# Side-chain changes in an antibody Fv modelled against a weevil fatty acid-binding protein

A phenylalanine on a target helix lay at the centre of the site, where loops from both antibody chains converged. The target was fatty acid-binding protein, liver-like isoform X1, from Dryophthorinae. All structures and binding effects described here were computed, and only experiments could confirm them.

Target sequence: MGLEGKYEEVKSEGFEAFFKALSAGRPEGQQPRGPPKTPNKSLSISINGDQVTVDRGEEFKPTYTLNKEVDVQGLGGKPVKTKAALAGDQLTVESTDENGTFKRVYALAGSELTVTYSSSKSGVPQATRVFKKL

Starting Fv: VH: EVQLLESGGGLVRPGGSLRLSCAASEFTFSRYAMVWVRQAPGKGLEWVSAISGDGSSTYYADSVKSRFTISRDNSKNTLYLQMNSLRAEDTAVYYCARKDPDTIYAFDLWGRGTLVTVSS VL: QSVLTQPPSVSAAPGQKVAVSCSGSSSDPDFFIVSWYQQLPGTAPKLLIYDNDYRASGIPDRFSGSKSGTSATLGITGLQTGDEADYYCGTPDFFSISMVFGGGTRLTVL

Computed backbone of the complex, before any changes:
């Protein structure tokens, strides 16, 4: 029960600004582009003991060990130190290297899963994806 | 014509130094983050360094950290790469490129490149 | 070693179509944002496709990009002998603010 299950994305917000701010670019004279195009809109979360797998229908299927730091493929291929914590219907995944911390929070409220993306880098706005539990 | 032109390449012994320049023309240089990308002979592209439009932030590949310094002079529309403690593996054509701020992270304009050869 | 894997070469006859693949199978799909570059023999790279599937200014619509998860594809239709070049995909590393390039694919037009 809870987070475990299958989900389908229903909307996303803020990714263009998020990625532009992360990439040290400065947004000027906005041209609408919409969110990044990701054709796979499904997400599955499975929990087996202290192991949590987030499956997006790709070969990359990260498995986290709750409350333990592990090396996981990062935001451009290098492994990074990653910790995951589960509290009720909220999974927090936090990755850290010498340049800062990236955080992804999966929060279920009713049948709506909100995934929030944030960075410790100053001036980076949050981005969100919203999924409906199937 | 909107263009970038690199200069300053040449032959240098290991341990030597070179300073590369990249002259920008016919666009507002200070509005663009700039990058250096290199290509060793017969090899692929390797990102080297980047600098923000106002010069306040700089970034380097691990392979060049502490040896290379990227800088810019926005009053002269010029990007620089100071290369110290050069090694044979630094032999490459060095391209300057600009980051298009209307993209997430892509390089829409490239110079012709300047060859750096590091050899005894 | 390379985060991005490309086939070393592809070939097709003039007028036909070809696909060039780019796989970041160990990359996080949320952060797999791809650009494609053409490098004609003896020249600098030129941007073809940015942000997965947007064509750069002046690029004809016979060039297209697509992405599924951590697999990206550059499609070229109506092949011309002038398309013979090396093709590179690239994706940013948002921690280090760098670009990771694939190893390149040499297209031969027979």
């Amino acid at each position: 029960m809870g987070l475990e299950g299958k989900y389908e994305e229903v909307k996303s917000e803020g990714f263009e600004a998020f990625f532009k701010a992360l990439s040290a670019g400065r947004p000027e004279g906005q041209q609408p582009r919409g969110p990044p195009k990701t054709p796979n809109k499904s997400l599955s979360i499975s929990i087996n003991g202290d192991q949590v797998t987030v499956d997006r229908g790709e070969e990359f299927k990260p498995t986290y060990t709750l409350n333990k730091e592990v090396d996981v493929q990062g935001l451009g291929g290098k492994p990074v130190k990653t910790k995951a914590a589960l509290a009720g219907d909220q999974l927090t995944v936090e990755s850290t290297d010498e340049n800062g911390t990236f955080k992804r929070v999966y929060a279920l409220a009713g049948s709506e899963l909100t995934v929030t993306y944030s960075s410790s880098k100053s001036g980076v706005p949050q981005a969100t994806r919203v999924f409906k539990k199937l | 014509e909107v263009q970038l032109l690199e200069s300053g390449g040449g032959l240098v012994r290991p341990g030597g130094s070179l300073r590369l320049s990249c002259a920008a023309s016919e666009f507002t240089f200070s509005r663009y983050a700039m990058v250096w990308v290199r290509q060793a002979p017969g090899k692929g592209l390797e990102w080297v360094s980047a600098i923000s439009g106002d010069g306040s932030s700089t970034y380097y590949a691990d392979s060049v950290k502490s040896r290379f310094t990227i800088s810019r002079d926005n009053s002269k529309n010029t990007l620089y790469l100071q290369m110290n403690s050069l090694r044979a593996e630094d032999t490459a054509v060095y391209y300057c490129a600009r980051k298009d701020p209307d993209t997430i992270y892509a390089f829409d304009l490239w110079g012709r490149g300047t060859l750096v050869t590091v050899s005894s | 070693q390379s985060v991005l894997t490309q086939p070393p070469s592809v070939s097709a006859a003039p007028g036909q179509k070809v696909a060039v693949s780019c796989s970041g199978s160990s990359s996080d799909p949320d952060f797999f944002i791809v650009s494609w570059y053409q490098q004609l023999p003896g020249t600098a790279p030129k941007l073809l496709i940015y942000d997965n599937d947007y064509r750069a200014s002046g690029i004809p619509d016979r060039f297209s990009g697509s992405k599924s998860g951590t697999s990206a594809t550059l499609g070229i239709t109506g092949l011309q002998t002038g398309d013979e070049a090396d093709y590179y995909c690239g994706t940013p590393d948002f921690f280090s603010i760098s670009m990771v390039f694939g190893g390149g694919t040499r297209l031969t037009v027979l």

The prefixes H: and L: mark heavy- and light-chain residues, numbered sequentially along each chain; target residues carry no prefix. Each step was compared with the parent sequence, the best design up to that point.

## Threonine in place of L:Ser26

Threonine in place of L:Ser26 left predicted binding about level. In CDR-L1, serine had rested against Gln73, whereas the branched threonine only grazed Gln73 and Phe60. Serine was retained.

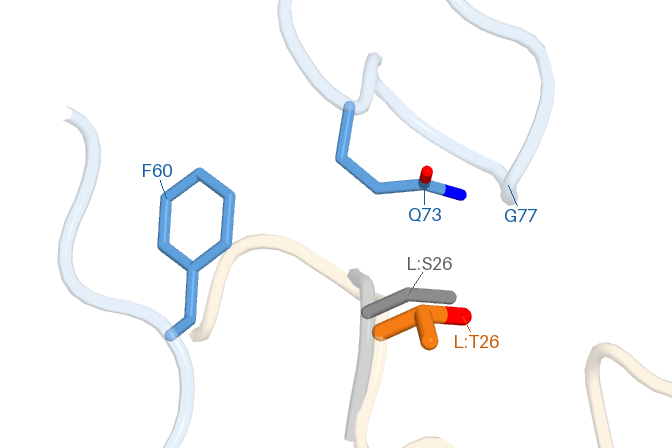
Threonine (orange) in place of L:Ser26 (gray), with target residues Phe60, Gln73 and Gly77 in blue. Dashes in these pictures mark polar contacts in a single prediction; the text counts only contacts that most of the models share.

## Asparagine in place of H:Asp102

Asparagine in place of H:Asp102 brought neither a predicted gain nor a loss and was not adopted. This CDR-H3 position kept its backbone hydrogen bond to Arg33 and added packing and a hydrogen bond with Gln30. The negative charge therefore seemed dispensable.

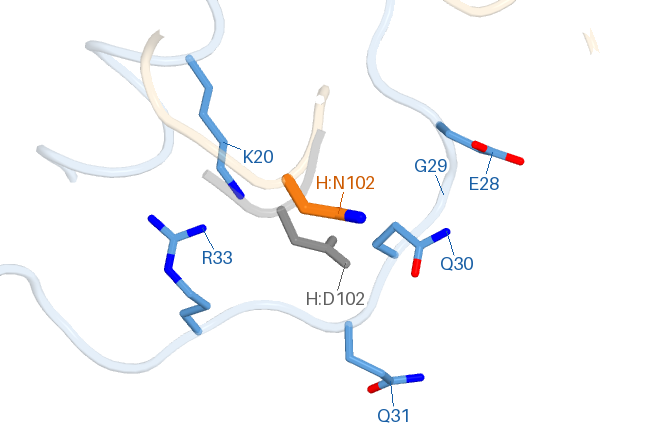
Asparagine in place of H:Asp102, with Gly29, Gln30 and Arg33.

## Asparagine in place of L:Ser26

With asparagine in place of L:Ser26, the prediction hardly moved, and the parent sequence stood. The amide lay against Gln73 as serine had, suggesting little preference among small polar residues here.

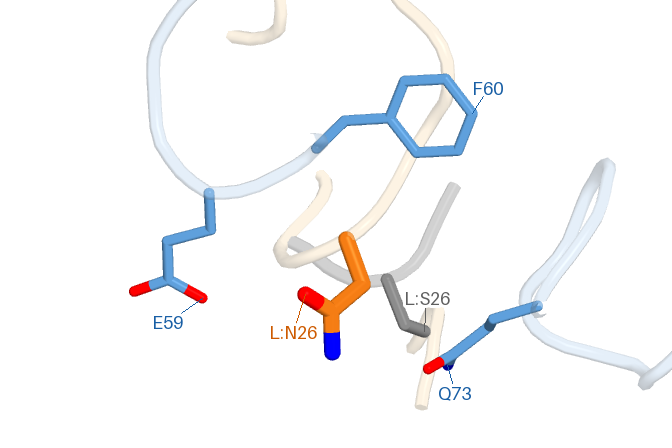
Asparagine in place of L:Ser26, with Glu59, Phe60 and Gln73.

## Tryptophan in place of H:Asp54, asparagine in place of L:Tyr54

Tryptophan at H:54 and asparagine at L:54 were together predicted to be neutral, and neither was kept. The CDR-H2 aspartate had only brushed Arg26, and the CDR-L2 tyrosine Arg33. Neither replacement formed a lasting contact, consistent with peripheral positions.

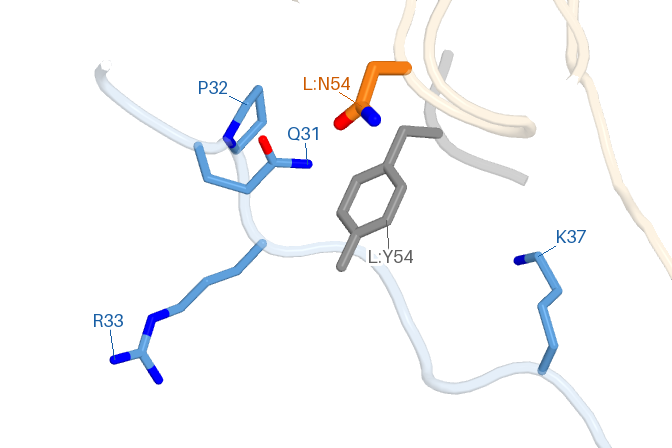
Asparagine in place of L:Tyr54, with Pro32, Arg33 and Lys37.

## Methionine in place of L:Phe95

Methionine in place of L:Phe95 gave a predicted gain and entered the parent sequence. The CDR-L3 phenylalanine had lain against Leu75, Val80, Ser95, Asp97 and Phe102. Methionine met Val80, Thr96 and Asp97 and preserved the backbone hydrogen bond to Asn99, while H:Tyr59 lost its packing against Ala24. A flexible nonpolar chain may have fitted these target strands more comfortably than a rigid ring.

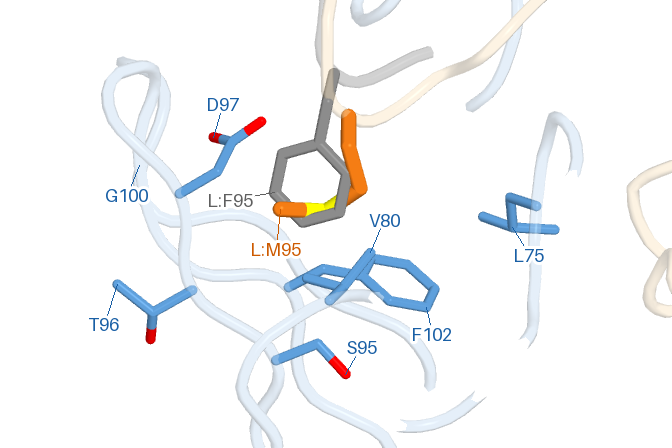
Methionine in place of L:Phe95, with Leu75, Val80, Thr96, Asp97 and Phe102.

## Asparagines in place of H:Ser52 and L:Ser27, histidine in place of L:Phe31

Asparagines at H:52 and L:27, combined with histidine at L:31, caused a large predicted loss and were discarded. No reliable binding orientation emerged. The serines had merely skimmed Ala24 and Phe60, respectively, but L:Phe31 had nestled among Phe19, Leu75, Phe102 and Tyr117. A polar imidazole plausibly suited that hydrophobic cluster poorly, although its effect was not isolated.

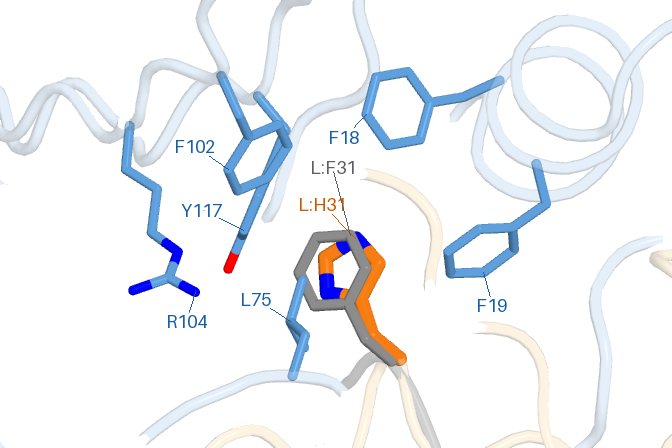
Histidine in place of L:Phe31, overlaid on the earlier pose, with Phe19, Leu75, Phe102 and Tyr117.

## Valine in place of H:Ala33

Valine in place of H:Ala33 made no appreciable predicted difference. It turned a glancing CDR-H1 contact with Ala24 into packing, apparently too small an addition to matter, and alanine stayed.

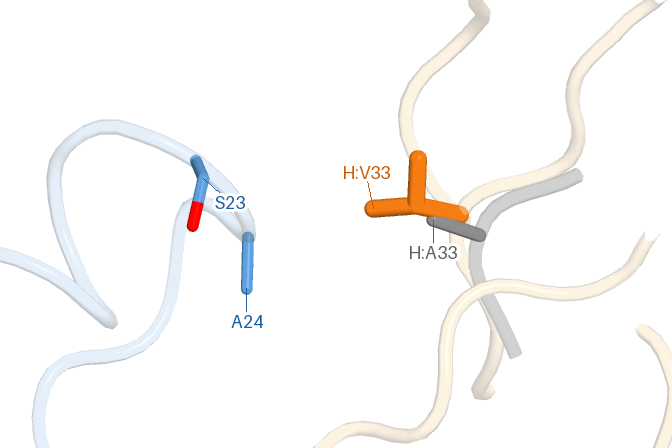
Valine in place of H:Ala33, with Ser23 and Ala24.

## Methionine in place of L:Ser27, tyrosine in place of L:Phe31, arginine in place of L:Ser96

Methionine at L:27, tyrosine at L:31 and arginine at L:96 produced a predicted gain, and all were carried forward. Methionine settled against Gly76, where serine had only grazed Phe60. Tyrosine retained Phe19, Leu75 and Phe102 but exchanged Tyr117 for Phe18. Arginine replaced faint contacts at Asp97 and Asn99 with a hydrogen bond to the Pro79 backbone and packing against Lys78, despite their like charges.

Nearby, L:Ser25 gained a hydrogen bond to Glu59 and L:Asp28 a backbone hydrogen bond with Gly74. H:Tyr59 lost a hydrogen bond to Lys121, and L:Met95 left Thr96. Closer engagement of the loop around Gly76 may have helped, but no single change could be credited.

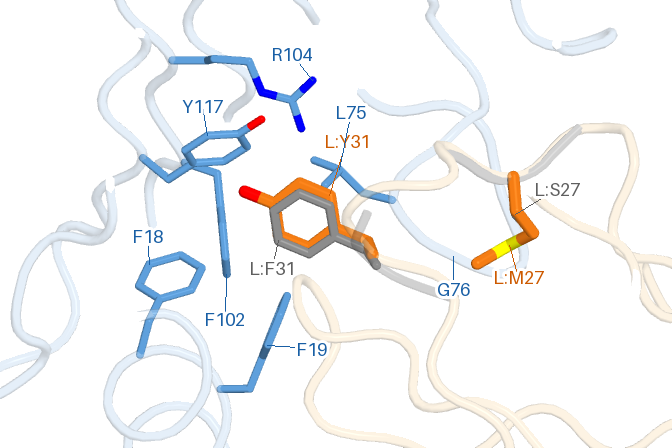
Tyrosine in place of L:Phe31 and methionine in place of L:Ser27, with Phe18, Phe19, Leu75, Gly76 and Phe102.

## Tyrosine in place of H:Arg31, phenylalanine in place of H:Tyr59

Pairing tyrosine at H:31 with phenylalanine at H:59 led to a large predicted loss, so both were rejected. The variant could not be placed reliably on the target. The earlier contacts did not explain this: the CDR-H1 arginine had no stable partner, and the CDR-H2 tyrosine scarcely reached Ala24.

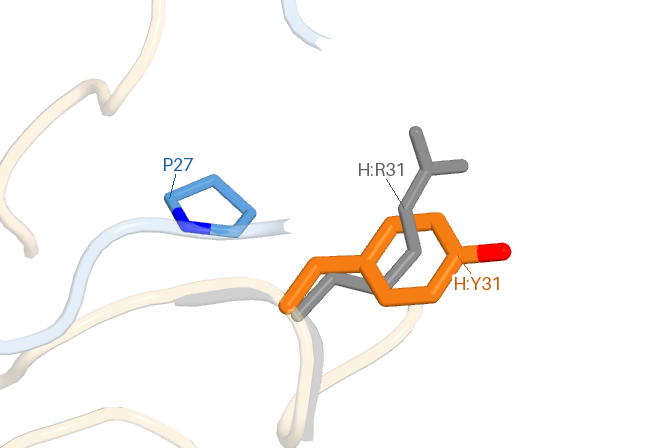
Tyrosine in place of H:Arg31, overlaid on the earlier pose, with Pro27.

## Glycine in place of H:Pro101

Glycine in place of H:Pro101 was neutral in the prediction and was not retained. Proline had packed against Pro27 and made a backbone hydrogen bond to Gln30, whereas glycine only brushed Gln30. Those CDR-H3 contacts apparently contributed little.

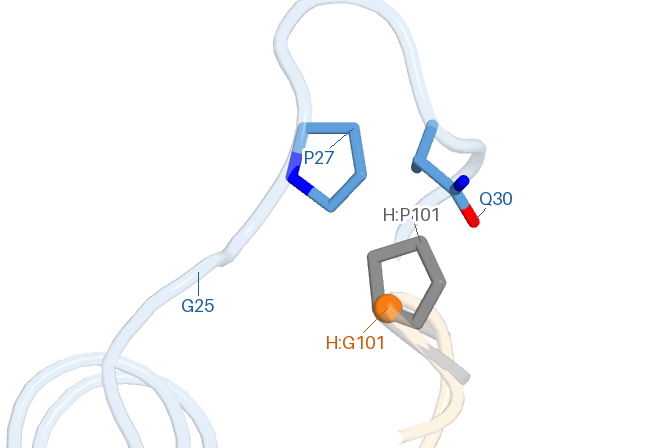
Glycine in place of H:Pro101, with Gly25, Pro27 and Gln30.

## Phenylalanine in place of H:Ile104, asparagine in place of L:Ile97

Phenylalanine at H:104 and asparagine at L:97 yielded a predicted gain and defined a new parent sequence. The CDR-H3 phenylalanine kept isoleucine's contact with Phe19 and backbone hydrogen bond to Ser23, and extended to Glu16 and Lys20. In CDR-L3, asparagine gave up packing against Ala24 and lightly touched Leu22 and Lys121.

H:Lys99 also gained a hydrogen bond to the Ser23 backbone, and the L:Phe94 backbone one to Lys121. Broader coverage of the helix by the ring was a plausible cause, though the changes were not tested separately.

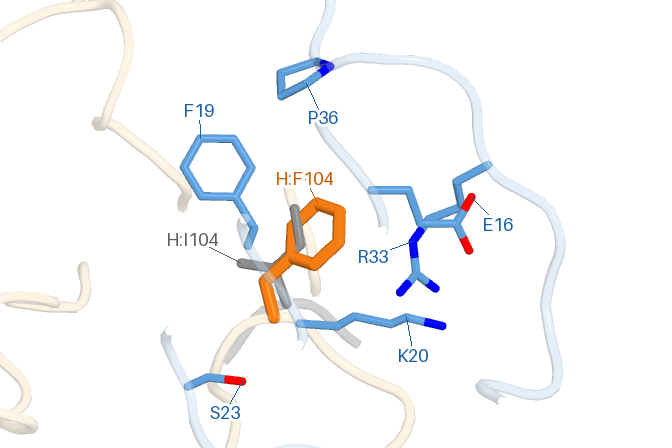
Phenylalanine in place of H:Ile104, with Glu16, Phe19, Lys20 and Ser23.

## Leucines in place of L:Asp28 and L:Phe94

Leucines at L:28 and L:94 incurred a large predicted loss and were set aside. Their contacts could not be modelled with confidence. Aspartate had formed a salt bridge with Arg104, packed against Phe60 and bonded through its backbone to Gly74; phenylalanine had lain against Phe19, Leu22 and Phe102. Removal of the charge, the aromatic surface or both could have been responsible.

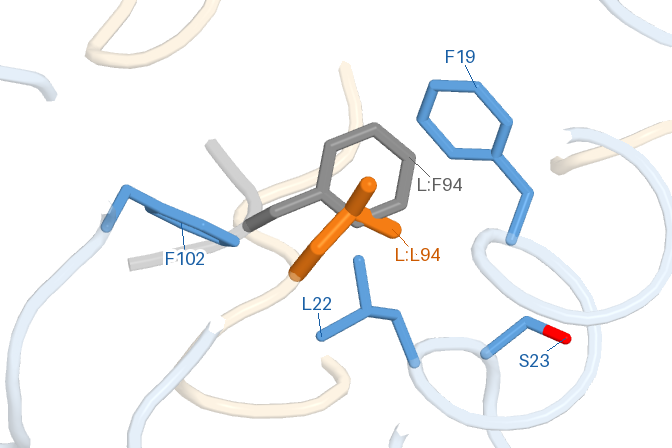
Leucine in place of L:Phe94, with Phe19, Leu22, Ser23 and Phe102.

## Serine in place of H:Lys99, glutamate in place of L:Asp30

Serine at H:99 with glutamate at L:30 gave a predicted loss, leaving the parent sequence in place. Glutamate preserved aspartate's salt bridges to Arg56, Arg104 and Arg129 and its hydrogen bond to Tyr117. Serine, however, lost lysine's hold on Ser23, and hydrogen bonds from H:Phe104, L:Ser25 and L:Phe94 disappeared. New contacts, including one from L:Tyr50 to Arg33, evidently did not compensate. Either the shortened CDR-H3 side chain or the longer acid may have shifted the fit.

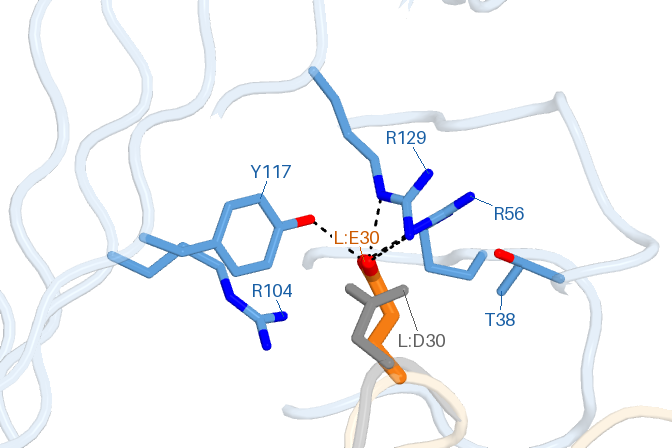
Glutamate in place of L:Asp30, with Arg56, Arg104, Tyr117 and Arg129.

## Glycine in place of H:Tyr32, valine in place of H:Ala33

With glycine at H:32 and valine at H:33, predicted binding stayed much the same, and neither was adopted. Position H:32 made no sustained contact before or after, and valine added only a light touch on Ser23 and Ala24.

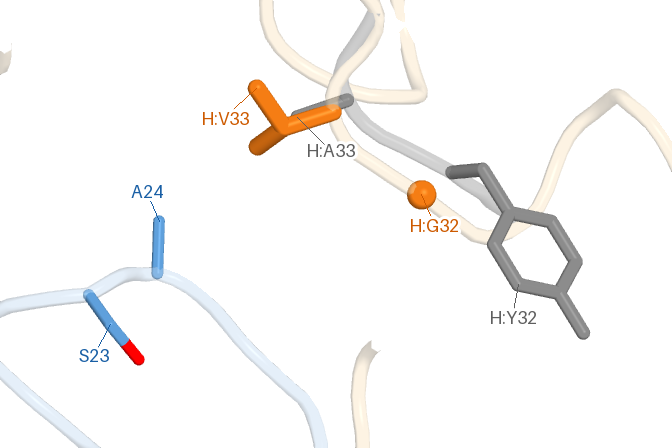
Glycine in place of H:Tyr32 and valine in place of H:Ala33, with Ser23 and Ala24.

## Serine in place of H:Tyr105, arginine in place of L:Met95

Serine at H:105 and arginine at L:95 resulted in a large predicted loss and were dropped. No dependable complex was obtained. Tyrosine had rested on Ser23, while methionine had lain among Leu75, Val80, Ser95, Asp97 and Phe102. Burying a charge there was probably costly despite the nearby Asp97, but losing the tyrosine may also have mattered.

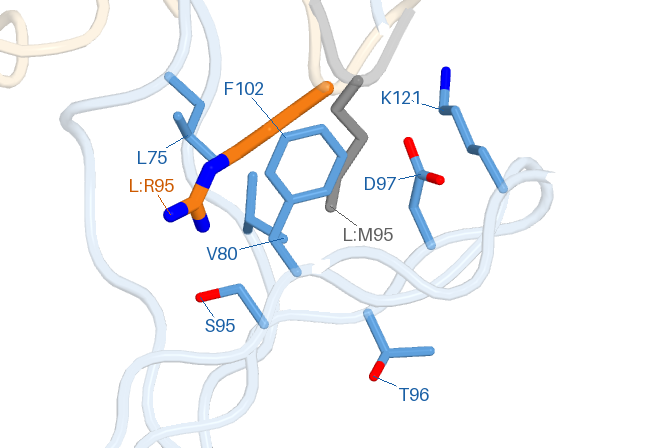
Arginine in place of L:Met95, overlaid on the earlier pose, with Leu75, Val80, Asp97 and Phe102.

## The resulting design and the target's preferences

The best design carried H:Phe104, L:Met27, L:Tyr31, L:Met95, L:Arg96 and L:Asn97. It showed a large predicted gain over the starting Fv, with a confidently modelled interface.

Final Fv: VH: EVQLLESGGGLVRPGGSLRLSCAASEFTFSRYAMVWVRQAPGKGLEWVSAISGDGSSTYYADSVKSRFTISRDNSKNTLYLQMNSLRAEDTAVYYCARKDPDTFYAFDLWGRGTLVTVSS VL: QSVLTQPPSVSAAPGQKVAVSCSGSSMDPDYFIVSWYQQLPGTAPKLLIYDNDYRASGIPDRFSGSKSGTSATLGITGLQTGDEADYYCGTPDFMRNSMVFGGGTRLTVL

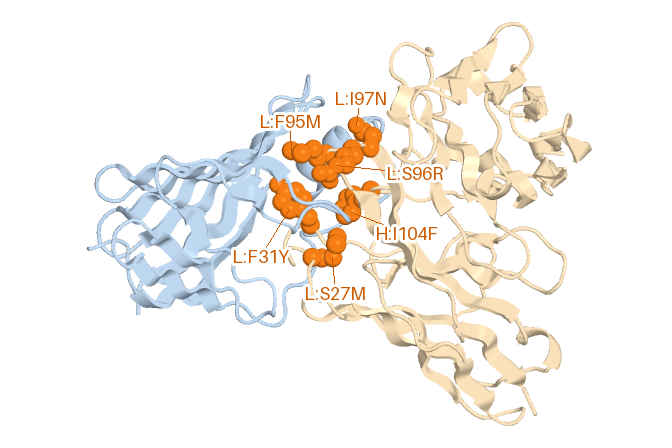
The final complex, with the target pale blue, the binder pale orange and side chains differing from the start as orange spheres.

The predictions favored a hydrophobic core around Phe19, Leu75 and Phe102: tyrosine or phenylalanine at L:31, phenylalanine at L:94 and H:104, and methionine at L:95, the only predicted gain traced to a single change. Beside this core, they favored aspartates at L:28 and L:30 facing the target's arginines, lysine at H:99 and tyrosine at H:105 against Ser23, and the long side chains of L:Met27 and L:Arg96 along the Gly76 loop.

The substitutions tried at L:26, L:54, H:32, H:33, H:54, H:101 and H:102 mattered little. The predictions disfavored combinations that put polar or charged residues into the core, removed the L:28 acid and L:94 ring, or shortened H:99 while lengthening L:30. They also disfavored replacing H:Arg31 and H:Tyr59 together, a reminder that sparse contacts did not guarantee freedom to change.